Q: The target is ATP synthase subunit delta from a Bacteroidota bacterium, possibly one domain of it: MNESKISVRYAKAIFAYALEKNILEDVKKDFSLIFDVCQKEKDFNTLLESPIVKTSKKQKVVQLIFKEKISSGTLSFLMLVFSNKREIFLSNIARNFLKIYREHKGIKKIFFTSSCEISNDLRQNIQKVIQKEFSDKFEITEQVDENLIGGFVLRIDDHQYDASVLNKLDKIKKELKSLSLEKK

The starting binder is a nanobody: QVQLQESGGGLVQPGGSLRLSCSASGSDGPLAIMGWYRQALGKQRELVANIFYFGLTYYIDSVKGRFTISRDNAKNMVYLQMNSLKPEDTAVYFCNAVLFIGIFSAEALEYWGQGTQVTVSS

Predicted complex (target, then binder):
């Protein structure tokens, strides 16, 4: 297992709860938002990592941030994470939940890295090309690496690949090249 | 003491557009979240959209694709571009801000504007 058994244990617990209560899609949306906040908002991480801020104060800030954006069940789970002093793992808990979700749905995670931001029209075409070879069971994460010299990088999640997946990936790469993604 | 001043409300026909603006003054630090809530007559106040300091946005489902929130951190301004307006969008729109005071005080303070009326009527 990667870095923390604690993060996996919490992610599995909320995943099982979400299945039992038939609210999996709602909770998945909630953890997508939580993960984005953890990744993109530096002050939030500073709060989580603080050893001197009381748990009750951290909980009040989290309630203010996420109330009316996430379900009450997910919010209660966050309060529990703080009560157990596990908030430093929150980003990893969210990451593991989303991984368990994708495995449950059979969804492949695809990373598309380009040298610059792509237009909405081009994004739609890229999604169509990928959808053509993979059924409706994938998610695309876009990344920009300005150090990338022309073209793009297309990468699939670290899961085991069979020859069928590798063949589909090669076909997608050839088709994306025909969309002139390398002119920039 | 943070004070929020809304502008840009008004009367518009269905399908029209309005742009709301909110200016924040008196902040002693970065406004972690700025955004808009609305309250229609006889209804509870509801979130419309938020934008975090580093640009992460959140929208309720009923406005996705029609409304765009943005902010200018240097000026402490938040904007709501409202396109394809519907009669259901009629409400008083309130600017909202959350000030994160810092790790030592561990306080987040919430501030509200006075509200601006948006009316969508033919």
């Amino acid at each position: 297992m990667n870095e923390s058994k604690i993060s996996v244990r919490y992610a599995k617990a909320i995943f099982a709860y979400a299945l039992e209560k038939n609210i999996l899609e709602d909770v998945k949306k909630d953890f997508s938002l939580i993960f984005d906040v953890c990744q993109k908002e530096k002050d939030f991480n500073t709060l989580l990592e603080s050893p001197i801020v009381k748990t009750s104060k951290k909980q009040k800030v989290v309630q203010l941030i996420f109330k009316e954006k996430i379900s009450s069940g997910t919010l209660s789970f966050l309060m529990l994470v703080f009560s157990n002093k596990r908030e430093i793992f929150l980003s990893n808990i969210a990451r593991n939940f989303l991984k368990i979700y994708r495995e449950h749905k059979g969804i492949k995670k695809i990373f598309f890295t380009s040298s610059c931001e792509i237009s909405n029209d081009l994004r739609q075409n890229i999604q169509k090309v990928i959808q053509k070879e993979f059924s409706d069971k994938f998610e695309i994460t876009e990344q920009v690496d300005e150090n990338l010299i022309g073209g793009f990088v297309l990468r699939i999640d670290d899961h085991q690949y069979d020859a069928s997946v590798l063949n589909k990936l090669d076909k997608i790469k050839k088709e994306l090249k025909s969309l002139s993604l390398e002119k920039k | 003491q943070v004070q929020l001043q809304e502008s840009g409300g008004g009367l518009v026909q269905p399908g029209g557009s309005l742009r709301l603006s909110c200016s924040a003054s008196g902040s002693d630090g970065p406004l972690a979240i700025m955004g808009w809530y609305r309250q229609a007559l006889g209804k509870q106040r509801e979130l419309v959209a938020n934008i975090f300091y580093f640009g992460l946005t959140y929208y309720i489902d009923s406005v996705k694709g029609r409304f765009t929130i943005s902010r200018d951190n240097a000026k402490n301004m938040v904007y709501l571009q409202m396109n394809s307006l519907k009669p259901e969008d009629t409400a008083v729109y309130f600017c909202n801000a959350v000030l994160f005071i810092g790790i030592f005080s561990a306080e987040a303070l919430e501030y509200w504007g006075q509200g601006t009326q948006v009316t969508v009527s033919s």

Where do they meet?

A: Every structure and effect here is computed, and none is measured. Numbering runs sequentially along each chain, not by an antibody scheme. The site is mostly helical, with hydrophobic Leu33, Val37, Val61, Leu64 and Ile65 among charged Asp36, Glu41, Asp43, Lys57 and Lys69. The binder's CDR2 covers the area around Val37 and Glu41, while CDR3 reaches Val61 and Leu64.

Q: Is changing the binder's Leu56 to His favourable or unfavourable for binding?

A: Strongly unfavourable, by prediction. Leu56, in CDR2, rests against the target's Asp36 and Val37, whereas the variant cannot be placed reliably on the target. A rigid, polar ring may fit this spot poorly. The starting design remains the current lead.

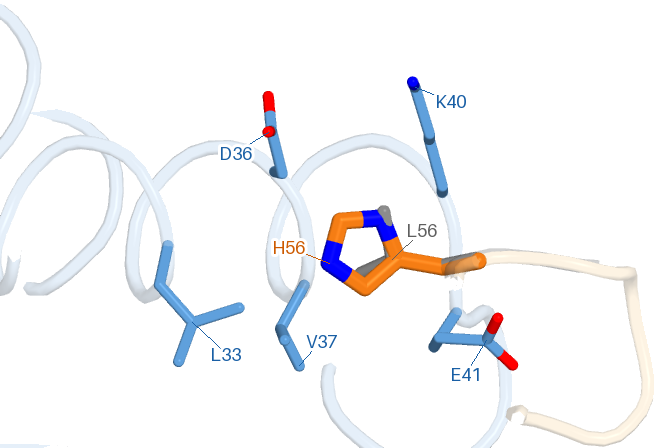
Leu56 to His, overlaid on the earlier pose near Asp36 and Val37, with the old side chain gray, the new one orange and target residues blue. In every panel, a dashed line is a polar contact in that particular model; the discussion ignores those that don't recur across predictions.

Q: Would you expect Tyr58 to Leu, Phe100 to Arg and Glu110 to Tyr together to loosen the binder's hold?

A: Yes, the predicted hold loosens greatly, so none is kept. Tyr58 in CDR2 lies against the target's Leu33 and Lys69. In CDR3, Phe100 meets Asp43, Leu47 and Val61, and Glu110 grazes Leu64. The variant has no dependable binding geometry. Two aromatic rings go and a charge arrives at a partly hydrophobic patch, but no single substitution can be blamed.

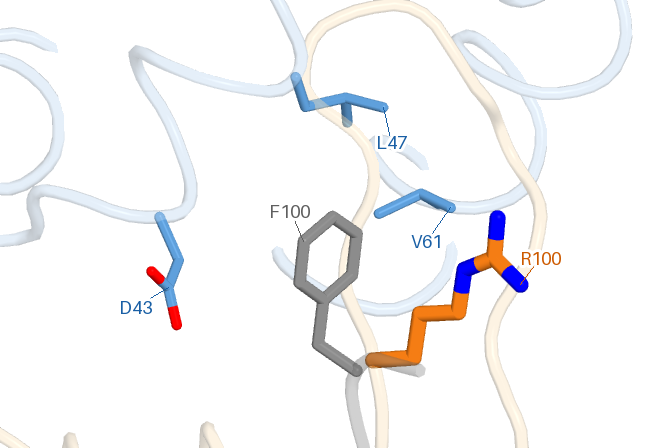
Phe100 to Arg, overlaid on the earlier pose beside the target's Asp43, Leu47 and Val61.

Q: Does combining Phe52 to Asn, Ala108 to Val and Glu110 to Trp sacrifice binding strength?

A: Yes, a great deal of predicted strength, and the current lead stands. Phe52 in CDR2 spans the target's Val37, Glu41 and Ile65. In CDR3, Ala108 only brushes Val61 and Leu64, and Glu110 brushes Leu64. No trustworthy complex emerges for the variant. Small, polar Asn could leave hydrophobic surface uncovered, though the added CDR3 bulk could also matter.

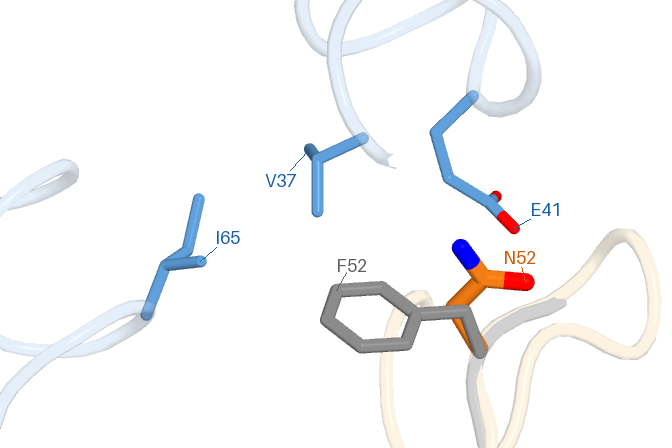
Phe52 to Asn, overlaid on the earlier pose beside the target's Val37, Glu41 and Ile65.

Q: Is it true that Tyr58 to Thr alone would leave binding unaffected?

A: No, predicted binding drops sharply, and Tyr stays. Its ring touches both the target's Leu33 and Lys69, and with Thr the binder's placement becomes uncertain. Thr keeps a hydroxyl but probably lacks the reach and flat surface to span those two side chains.

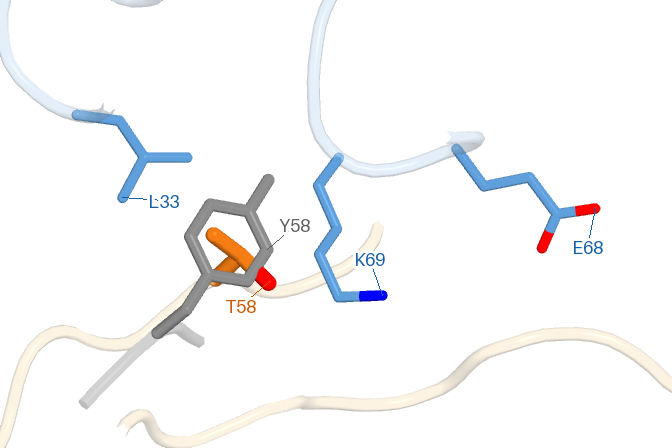
Tyr58 to Thr, with the target's Leu33, Glu68 and Lys69.

Q: What is the net effect of giving the current lead Ala32 to Met?

A: A net gain in predicted binding, making this variant the current lead. Ala32, in CDR1, has no lasting contact with the target, while Met reaches the target's Ile65. A longer, flexible, nonpolar side chain plausibly covers hydrophobic surface that a methyl group cannot reach.

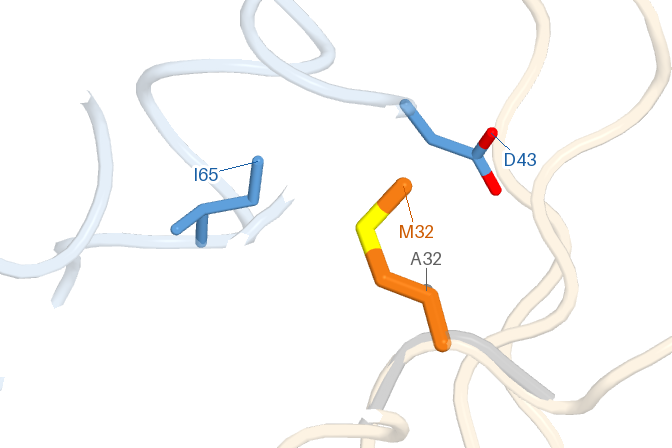
Ala32 to Met, with the target's Asp43 and Ile65.

Q: Does Pro30 to Arg leave the target bound more firmly than the current lead does?

A: Yes, more firmly in the model, and it is carried forward. Pro30, also in CDR1, makes no consistent contact. Arg lies against the target's Asp43 and forms a salt bridge with it. The binder's Phe100 loses touch with Leu47 and Val61, but the new charge pair appears to outweigh that.

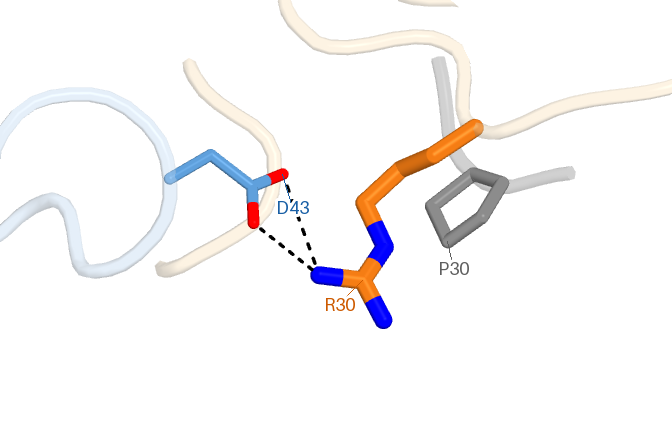
Pro30 to Arg, with the target's Asp43.

Q: Is Arg30 to Asp favourable or unfavourable?

A: It is predicted to be very unfavourable, so Arg is retained. The salt bridge to the target's Asp43 becomes impossible, and the variant finds no convincing position. Two facing carboxylates would repel, which supports the idea that the sign of the charge matters here.

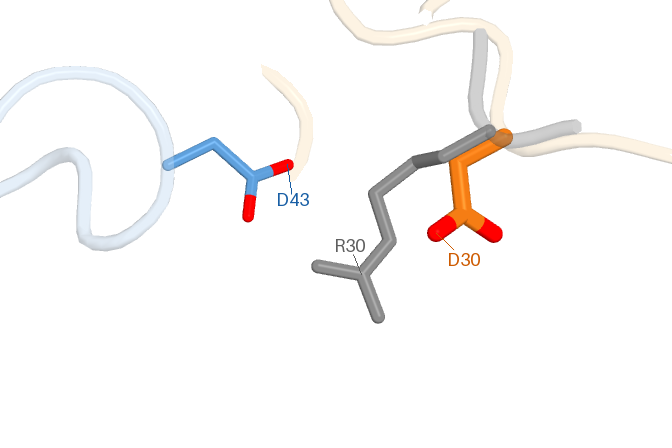
Arg30 to Asp, overlaid on the earlier pose beside the target's Asp43.

Q: Would Asn50 to Ser, Phe52 to Ile and Glu107 to Asn loosen the hold?

A: Yes, the modelled hold is far looser, and all are dropped. In the current lead, CDR2's Asn50 hydrogen-bonds to the target's Lys69, Phe52 covers Val37, Glu41 and Ile65, and CDR3's Glu107 forms a salt bridge with Lys57. The variant's arrangement is too uncertain to read. It shortens a hydrogen-bond partner, removes a ring and neutralises a charge, and any of these could contribute.

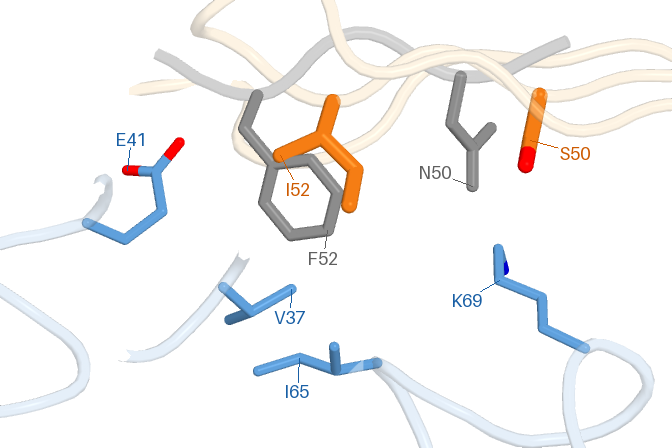
Phe52 to Ile and Asn50 to Ser, with the target's Val37, Glu41, Ile65 and Lys69.

Q: Does Phe52 to Arg by itself sacrifice strength?

A: Yes, the expected loss is large, and Phe stays. With Arg there is no reliable fit to the target. Although the target's Glu41 offers an opposite charge, Phe52 also contacts Val37 and Ile65, which probably make poor surroundings for a guanidinium group. The Asn and Ile variants fit a preference for the ring, though both carry other substitutions.

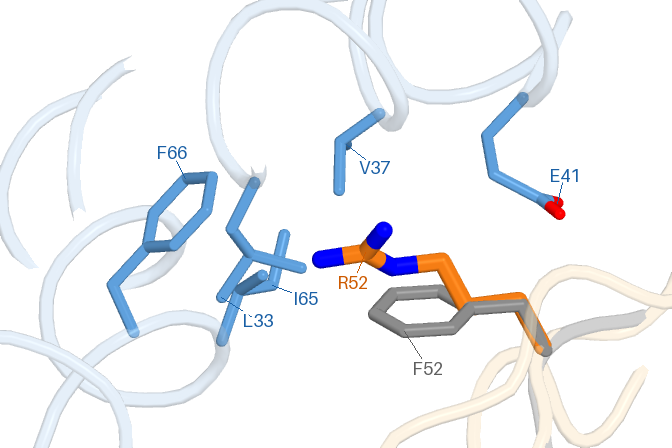
Phe52 to Arg, overlaid on the earlier pose near the target's Val37, Glu41 and Ile65.

Q: Would Tyr58 to His, Phe104 to Asp and Glu110 to Leu leave binding unaffected?

A: No, computed binding falls steeply, and the current lead is unchanged. His58 still meets the target's Leu33 and Lys69, and Leu110 meets Leu64 as Glu does. But in CDR3, Asp104 gives up the contact Phe makes with Ile52. Two hydrogen bonds also vanish, from the binder's Asn50 to Lys69 and from the backbone of its Phe54 to Glu41. The damage may be spread across both loops.

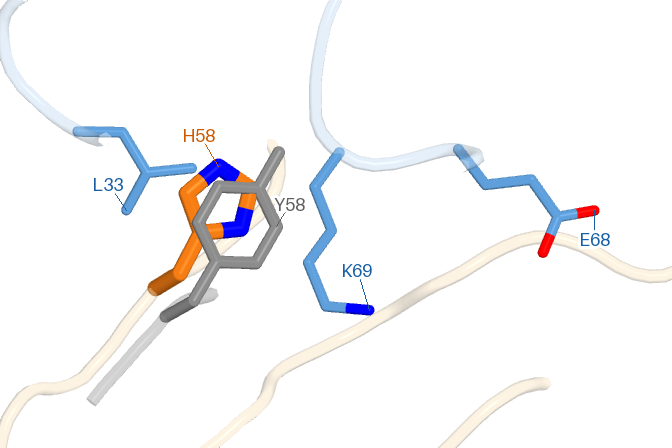
Tyr58 to His, with the target's Leu33, Glu68 and Lys69.

Q: What is the net effect of Arg30 to Lys, Phe54 to Arg and Ser105 to Gly?

A: A predicted net gain, and all three enter the current lead. Lys30 preserves the salt bridge to the target's Asp43. In CDR2, Arg54 keeps Phe's backbone hydrogen bond and contact with Glu41, where a positive charge may suit, although it also sits near the like-charged Lys42. In CDR3, Ser105 skims Lys57, while Gly skims Leu47 and Val61.

That loop seems to resettle: Phe100 regains the target's Val61 and Phe104 gains Thr46, while Ile103 leaves Thr46 and Ala106 leaves Val53. The credit cannot be divided among the substitutions.

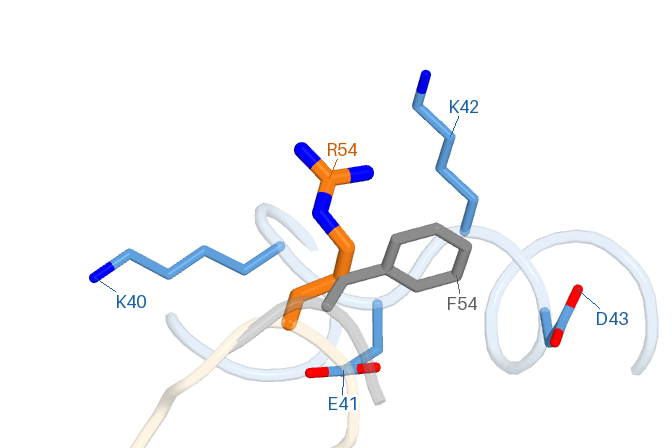
Phe54 to Arg, with the target's Lys40, Glu41, Lys42 and Asp43.

Q: Does Phe100 to Met leave the target bound more firmly?

A: No, about as firmly by prediction, so Phe is kept. Phe100 contacts the target's Asp43 and Val61, whereas Met just grazes Val61. The binder's Phe104 and Ala106 both pick up Val53, which may compensate. The ring looks replaceable, at least by another sizeable nonpolar group.

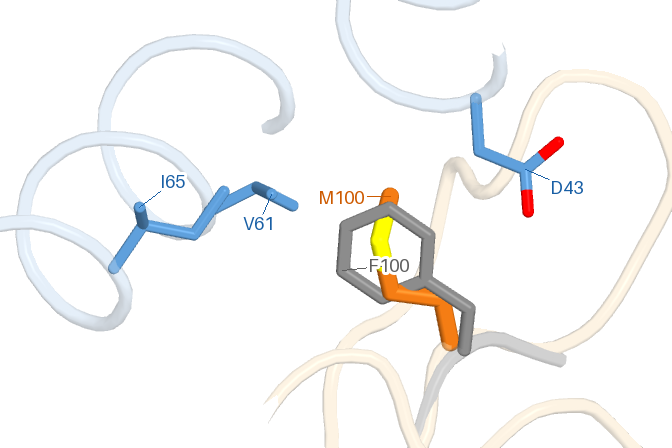
Phe100 to Met, with the target's Asp43, Val61 and Ile65.

Q: Is Leu56 to Thr favourable or unfavourable?

A: Favourable in the prediction, and this becomes the current lead. Leu touches the target's Asp36 and Val37. Thr keeps Asp36, gives up Val37 and hydrogen-bonds to Glu41 through both side chain and backbone. The binder's Gly55 adds a backbone hydrogen bond to Glu41, and its framework Tyr37 gains one to Glu68, although Tyr58 loses one to the backbone of Lys69.

Given the result with His, polarity alone seems insufficient. A compact hydroxyl-bearing side chain probably lets the loop close around Glu41.

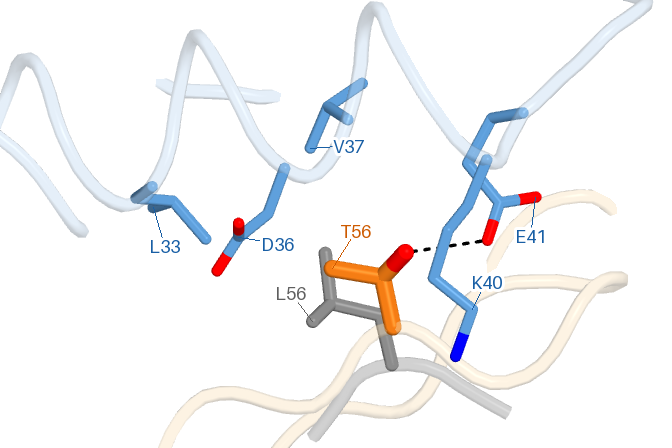
Leu56 to Thr, with the target's Asp36, Val37 and Glu41.

Q: Would you expect Ala108 to Phe to loosen the hold?

A: Yes, it is predicted to loosen, so Ala remains. Both side chains contact the target's Val61, but with Phe108 present the binder's Phe100 loses Val61 and Ile65, and its Met32 shifts from Glu41 to Phe44. The extra ring seems to displace its neighbours without finding a new partner.

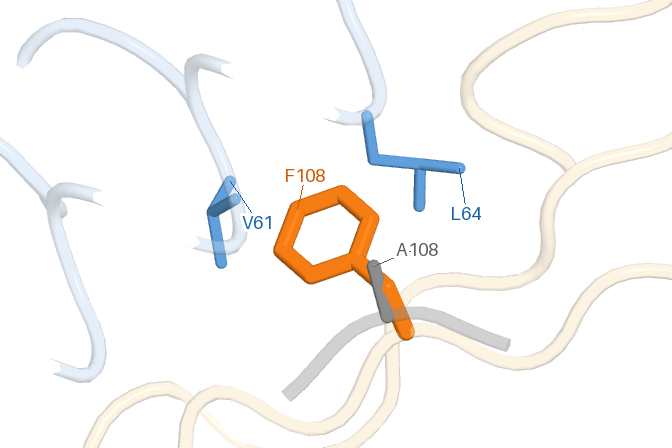
Ala108 to Phe, with the target's Val61 and Leu64.

Q: Does Glu110 to Ala sacrifice binding strength?

A: No, predicted strength is roughly preserved, and the current lead stays as it is. Glu110 leans on the target's Leu64, while Ala makes no persistent contact. That touch evidently contributes little, perhaps because a leucine offers a carboxylate no polar partner.

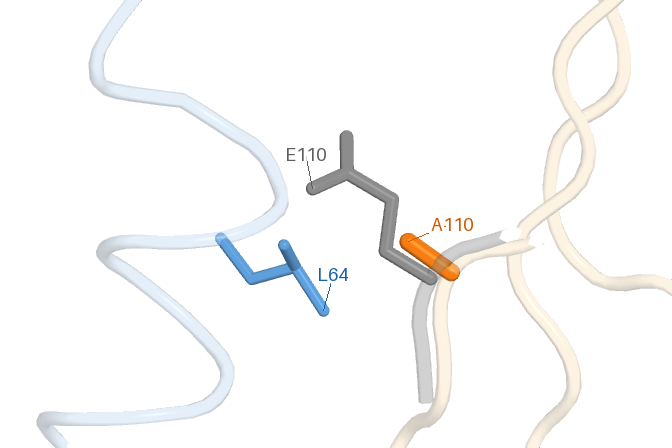
Glu110 to Ala, with the target's Leu64.

Q: Which design is best overall?

A: The one carrying Pro30 to Lys, Ala32 to Met, Phe54 to Arg, Leu56 to Thr and Ser105 to Gly. It is predicted to bind far better than the start, with a confidently modelled interface.

Its sequence is: QVQLQESGGGLVQPGGSLRLSCSASGSDGKLMIMGWYRQALGKQRELVANIFYRGTTYYIDSVKGRFTISRDNAKNMVYLQMNSLKPEDTAVYFCNAVLFIGIFGAEALEYWGQGTQVTVSS

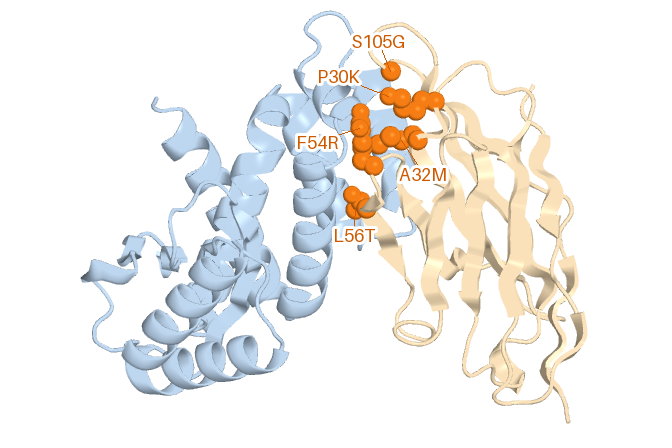
The final complex, with the target pale blue, the binder pale orange and side chains that differ from the start as orange spheres.

Q: What does this target want from a binder?

A: The predictions favour aromatic rings at binder positions 52 and 58, with Phe against the target's Val37 and Tyr across Leu33 and Lys69. They favour Arg or Lys at 30 for Asp43, Met over Ala at 32, and compact Thr at 56, joining the backbone of 54 and 55 in hydrogen bonds to Glu41.

The best design also pairs its Tyr37 with the target's Glu68, Asn50 with Lys69, Asp61 with Lys29 and Glu107 with Lys57, and sets Phe104 against Ile52, though none of these is varied alone. Position 100 accepts Phe or Met, and 110 accepts Glu or Ala. The predictions argue against Asp at 30, Arg at 52, His at 56, Thr at 58 and a bulky ring at 108.